Fitting a nanobody to an SCP2 domain

How does a binder cover greasy side chains while also satisfying the polar groups beside them? This site on an SCP2 domain-containing protein from Geomonas poses that problem, with leucine-rich helices next to a loop offering charges and backbone hydrogen bonds. Nothing here is measured in a lab: both structures and outcomes are model predictions.

Target sequence: MIEPMISEMEAAFCKGVFDKVTVFRFHLEQDTVTIAVGPDGYRVVRGATPEPVDCECSTSAAMFTKIWYDAYRPGLMDFLGGAIRCDNPLLLPGFLKAFGR

Starting nanobody: QVQLVESGGGMVQPGGSLRLSCAASGFTFSSYSMSWVRRAPGKGPEWVSVITADGSMTSYADSVEGRFTISRDNAKNTLYLQMNSLKPEDTALYYCARVNKVGEPAILYWGQGTQVTVSS

Computed backbone of the complex, before any changes:
Amino acid sequence: MIEPMISEMEAAFCKGVFDKVTVFRFHLEQDTVTIAVGPDGYRVVRGATPEPVDCECSTSAAMFTKIWYDAYRPGLMDFLGGAIRCDNPLLLPGFLKAFGR
Amino acid sequence: QVQLVESGGGMVQPGGSLRLSCAASGFTFSSYSMSWVRRAPGKGPEWVSVITADGSMTSYADSVEGRFTISRDNAKNTLYLQMNSLKPEDTALYYCARVNKVGEPAILYWGQGTQVTVSS
């Protein structure tokens, strides 16, 4: 499930959304990916890395698919009910914008 | 063990102001994004605002943006909502809620609420 996302990111990347390197980690069921997004580029590492991240999130494959492919934006009950967990959820809109979503 | 206790509600005329407080205990408050939620009579819960754990970022529902301000004091384990230019449609029971983090049970944590009534 993360491989289609990764393959789409290069063509979709938008410069300048973050003015400094901002590091995200996503746990999508059994898959984990760490993505460092800078002003001019990004870097992907499959799996968890030892460095701290700016935003760590987990959700189901179904929820991610809705967000990434169907333009779904999680609402109150998704976060409060635990369908999506995120320690810094206000960074997520910027991540999606950086990749054209 | 997790406790969230809202206070500061009351009756106010349109155009008035109120400041809500939420006292948190039983968890490391400074580690969690927090939210205000309201429930108007006969309606389901409505998101009002969210603030990140360190307070650096905030977001608001369109209906309250520009009028309400969320803030937090992590030294006092307290979340706040400053409500200005209140309207009758802001009448609701207001709850303080905790946002779930990675690696924790999916449990809905919110308090018992504080009533805000805006009427002339």

Numbering is sequential along each chain. Every edit is made to the binder, starting from the best design so far, the incumbent.

What happens with Val99Glu and Ala106Lys, both in CDR3? The variant is predicted to bind worse. Val99 grazes the target's Phe79, Leu80 and Cys86, and Ala106 lies near its Arg85. The new charges may suit neither neighborhood, but the model cannot place the variant reliably.

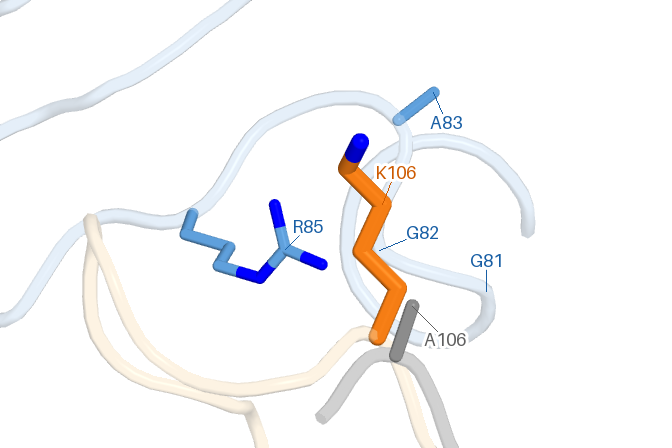
Ala106Lys is laid onto the earlier pose near target Gly81, Gly82 and Arg85, with the old side chain gray, the new orange and the target blue. Only one of the repeated predictions is pictured each time, with dashes for its possible hydrogen bonds; some don't hold up in repeat predictions, and the text doesn't count them.

How do Met57Ser in CDR2 and Val102Pro in CDR3 fare? Predicted affinity decreases. Met57 rests against target Leu90 and Leu91, and Val102 against the target's strand residues His27, Glu56, Cys57 and Ser58. The new pose is uncertain, though serine offers less nonpolar surface and proline could distort the loop.

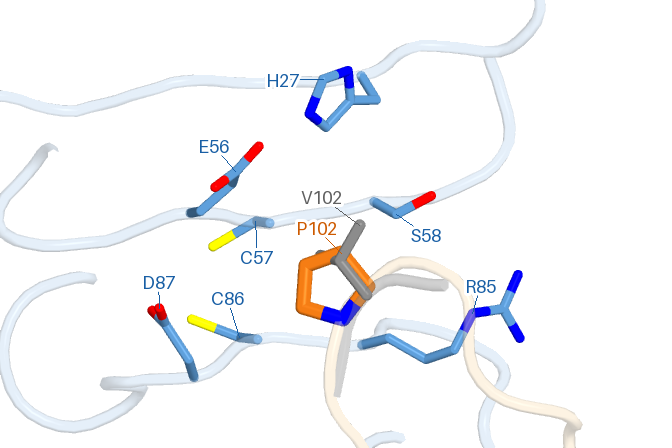
Val102Pro is shown with target His27, Glu56, Cys57 and Ser58.

What about Val50Phe in CDR2 with Val102Trp? The pair is predicted to impair binding. Val50 already reaches target Leu90 and Val102 the target's strands, so either ring may lack room. No dependable pose is available to check this.

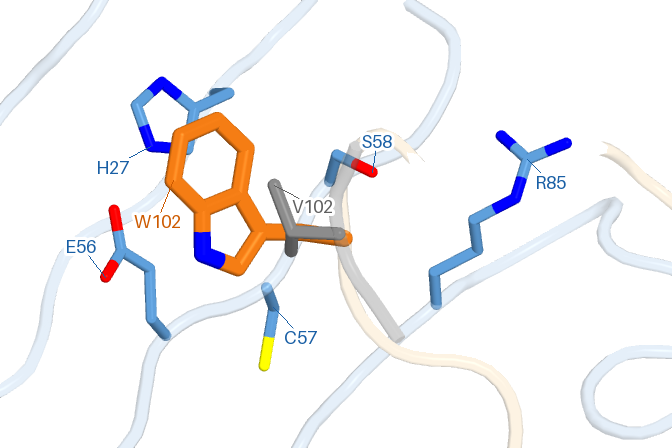
Val102Trp is shown with target His27, Glu56, Ser58 and Arg85.

How does CDR3 respond to Ile107Met and Leu108Asp? This variant is less likely to bind, by the model, and its placement is unclear. Ile107 only brushes target Leu80, whereas Leu108 lies against target Met77 and Leu80. Putting a carboxylate on that greasy patch is a plausible cost.

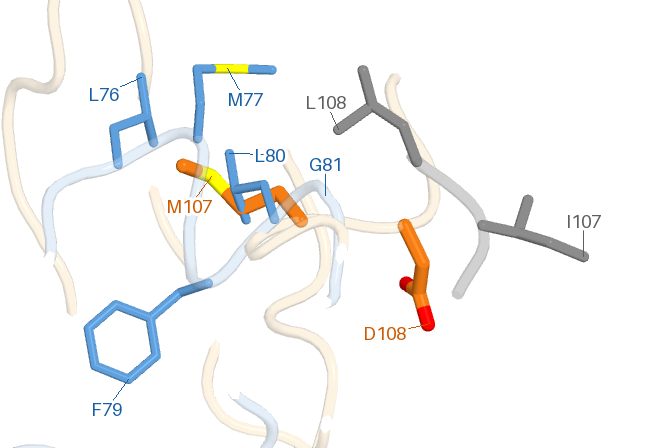
Leu108Asp and Ile107Met are laid onto the earlier pose near target Met77 and Leu80.

Where do Val99His and Lys101Trp, also in CDR3, lead? Together they are predicted to destabilize the complex. In the incumbent, Val99 lightly meets target Phe79, Leu80 and Cys86, while Lys101 sits against target Asp87. Histidine may be too polar for the first spot, and tryptophan removes a positive charge beside a carboxylate. Without a reliable pose for the variant, either explanation remains a guess.

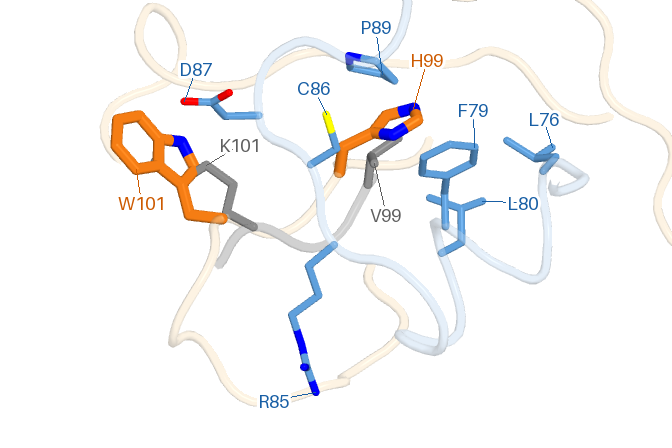
Val99His and Lys101Trp are shown with target Phe79, Leu80, Cys86 and Asp87.

What does Thr52Asn do in CDR2? Predicted affinity increases greatly, and this variant becomes the incumbent. Asparagine meets target Leu90, as threonine does. Elsewhere, binder Val99 gains contact with target Pro89, while binder Ser59 eases off Leu90. The binder may settle differently, but these contacts do not explain so large an effect.

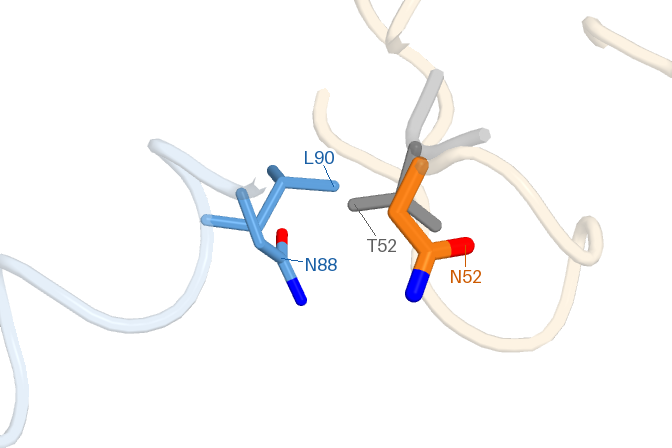
Thr52Asn is shown with target Asn88 and Leu90.

What follows from Val50Leu with Leu108Phe? Predicted binding is about unchanged, so the incumbent stays. Both positions keep their partners, with Leu50 adding target Pro89 and Phe108 adding target Gly81. Touching more residues need not mean a better fit.

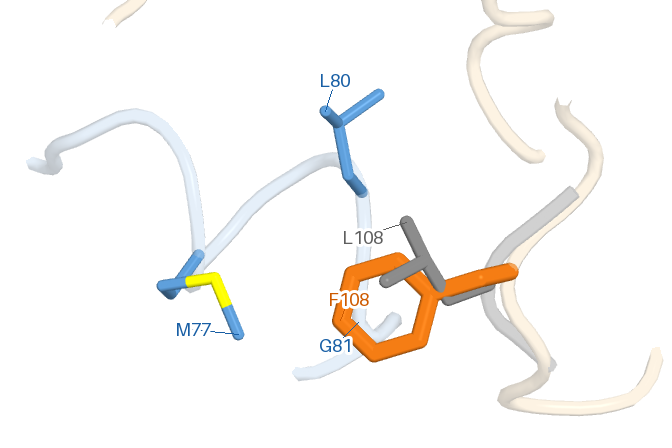
Leu108Phe is shown with target Met77, Leu80 and Gly81.

And Val50Ile with Val99Ile? The variant is predicted to bind better, and both edits carry forward. Ile50 reaches target Pro89 as well as Leu90, and Ile99 reaches target Phe79 as well as Pro89. An extra carbon apiece may fill space around the proline, though their contributions cannot be separated.

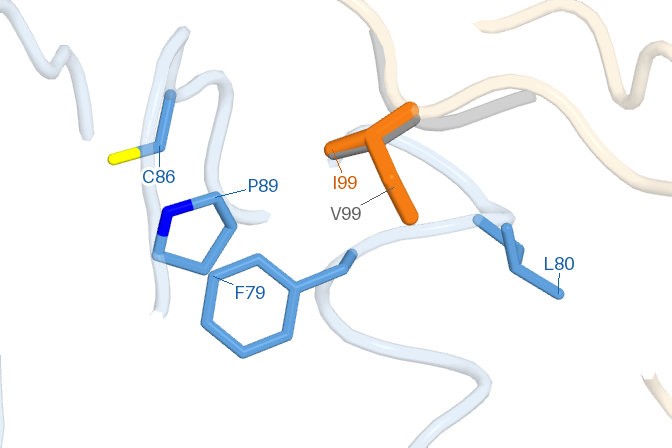
Val99Ile is shown with target Phe79, Leu80, Cys86 and Pro89.

How does Ser59Ile in CDR2 compare? It is predicted to impair binding. Isoleucine presses against target Leu90, which serine only skims, but target Pro89 loses binder Ile50 and gains binder Ser33. The added bulk may disturb the neighboring fit.

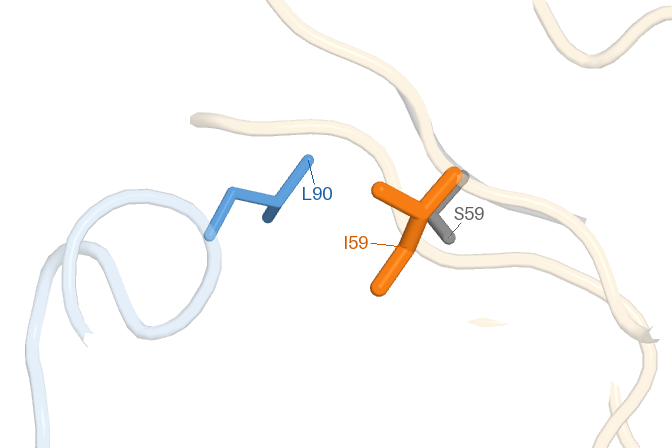
Ser59Ile is shown with target Leu90.

What comes of Asn100Trp in CDR3? It is predicted to destabilize the complex severely. Tryptophan keeps the backbone-to-backbone hydrogen bond with target Cys86, adds a bond to the target's Leu80 backbone, and leans on its Gly82 and Arg85. However, binder Ile99 loses target Phe79, suggesting that the ring is accommodated at its neighbor's expense.

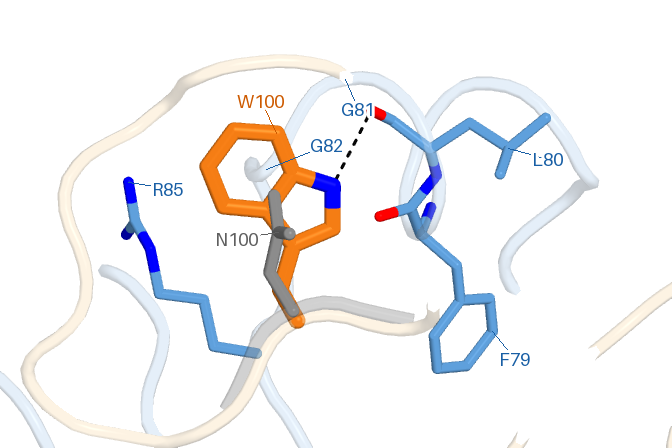
Asn100Trp is shown with target Phe79, Leu80, Gly82 and Arg85.

What about Ile51Val in CDR2 with Ile99Tyr? The pair is predicted to improve binding and joins the incumbent. Position 51 stays at the fringe of target Leu90, while Tyr99 retains target Phe79 and Pro89 and adds Leu80. The broad ring spanning this nonpolar patch seems the likelier cause, although no variant isolates it.

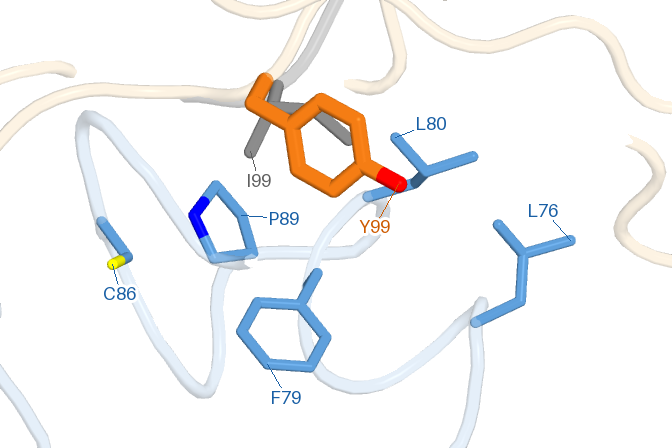
Ile99Tyr is shown with target Phe79, Leu80 and Pro89.

How does Val51Tyr fare? Predicted affinity decreases. Valine's faint contact with target Leu90 gives way to no consistent contact. Binder Ser33 gains target Pro89, and binder Asn52 gains target Asn88 and a hydrogen bond to the Leu90 backbone, so the contacts leave the decline unexplained.

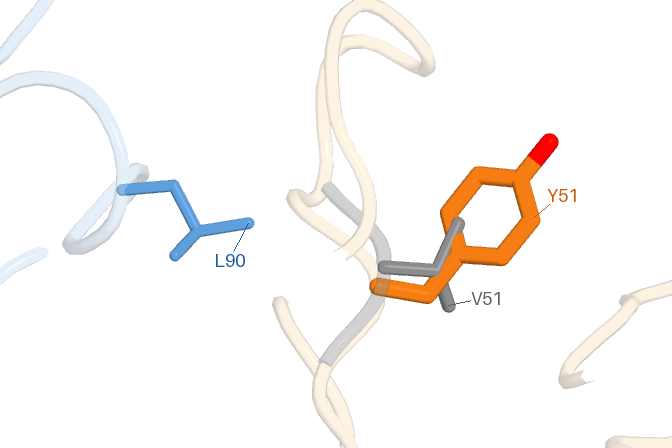
Val51Tyr is shown with target Leu90.

What do Glu104Tyr and Ala106Trp do in CDR3? The variant is predicted to bind far worse. Position 104 keeps its backbone hydrogen bond to target Arg85, and Trp106 covers target Leu80, Gly81 and Gly82, whereas alanine makes only glancing contacts. Meanwhile, binder Tyr99 loses target Leu80 and binder Leu108 loses target Met77, so the new packing may displace more useful contacts.

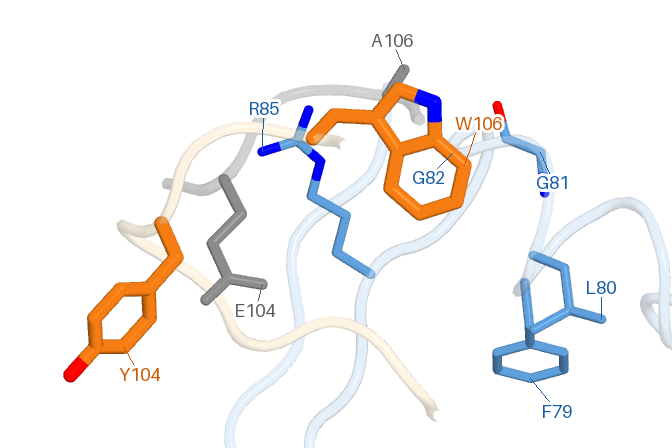
Ala106Trp and Glu104Tyr are shown with target Leu80, Gly81, Gly82 and Arg85.

What happens with Ile50Arg and Tyr99Leu? Predicted affinity decreases sharply, and no trustworthy pose emerges. In the incumbent, these positions together cover target Phe79, Leu80, Pro89 and Leu90. Arginine could bury a charge there, and leucine gives up the ring's breadth; either may contribute.

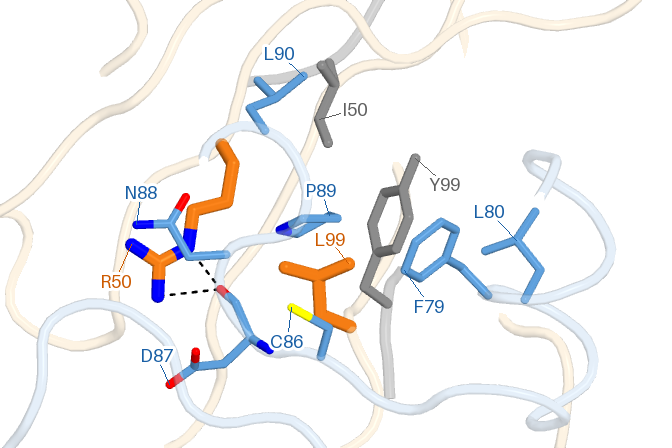
Tyr99Leu and Ile50Arg are shown with target Phe79, Leu80, Pro89 and Leu90.

How about Glu104Asp with Ala106Trp? The pair is predicted to destabilize the complex. Asp104 preserves the backbone bond to target Arg85, and Trp106, like alanine, only grazes the target's Gly81, Gly82 and Arg85. These contacts offer no explanation.

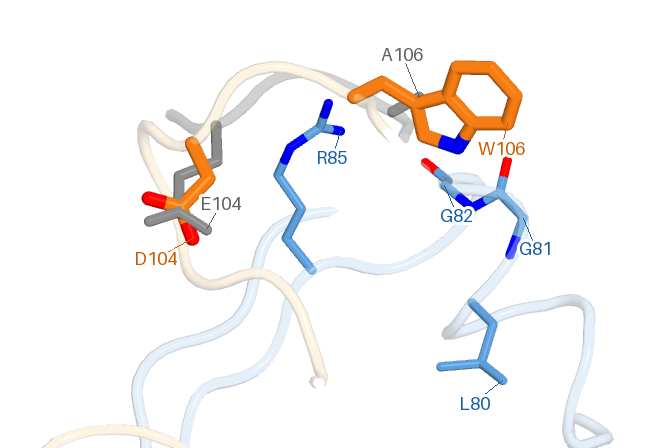
Ala106Trp and Glu104Asp are shown with target Gly81, Gly82 and Arg85.

What follows from Ser33Gly in CDR1 with Arg98Leu in CDR3? The variant is much less likely to bind, by the model. Glycine lacks the hydroxyl that bonds to the target's Asp87 backbone. Position 98 hardly reaches target Leu80 either way, but binder Leu108 loses target Met77. The missing bond, a shifted CDR3 or both may be responsible.

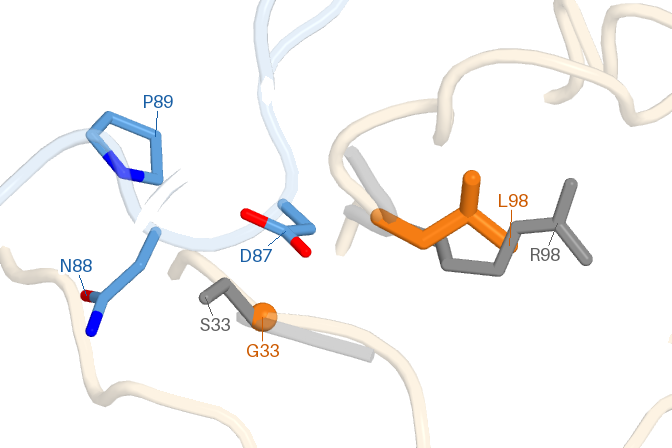
Ser33Gly and Arg98Leu are shown with target Asp87, Asn88 and Pro89.

The best design carries Val50Ile, Ile51Val, Thr52Asn and Val99Tyr, and is predicted to bind far better than the start.

Final sequence: QVQLVESGGGMVQPGGSLRLSCAASGFTFSSYSMSWVRRAPGKGPEWVSIVNADGSMTSYADSVEGRFTISRDNAKNTLYLQMNSLKPEDTALYYCARYNKVGEPAILYWGQGTQVTVSS

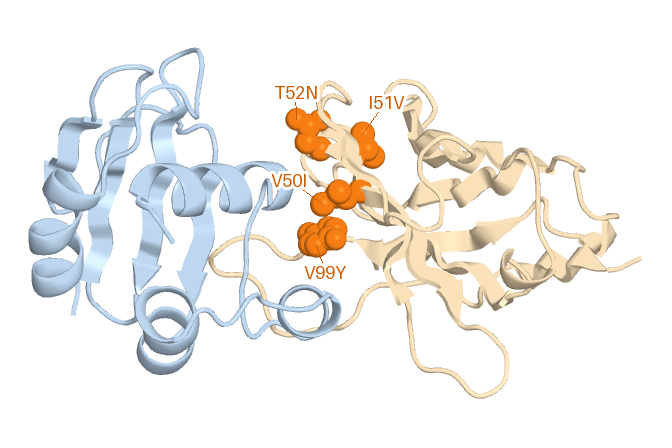
The final complex shows the target in pale blue and the binder in pale orange, with side chains that differ from the start as orange spheres.

The predictions favor a binder that covers the target's helices with well-fitted, mostly nonpolar side chains. Binder Ile50 and Met57 cover target Pro89 through Leu91; Ala97, Tyr99 and Leu108 cover target Met77, Phe79 and Leu80; and framework Val37 and Trp47 meet target Leu76. Asn52, beside target Leu90, is a polar exception and the only edit predicted to help when made alone.

Along the target's loop, the predictions favor keeping the binder's Ser33 hydroxyl and the backbone hydrogen bonds of Asn100 and Glu104, with a compact Val102 against the strands. They discourage extra bulk at binder positions 51, 59 and 100. Less certainly, because the edits come in pairs, they also discourage charges at 50, 99 and 108 and tryptophan at 101, 102 or 106.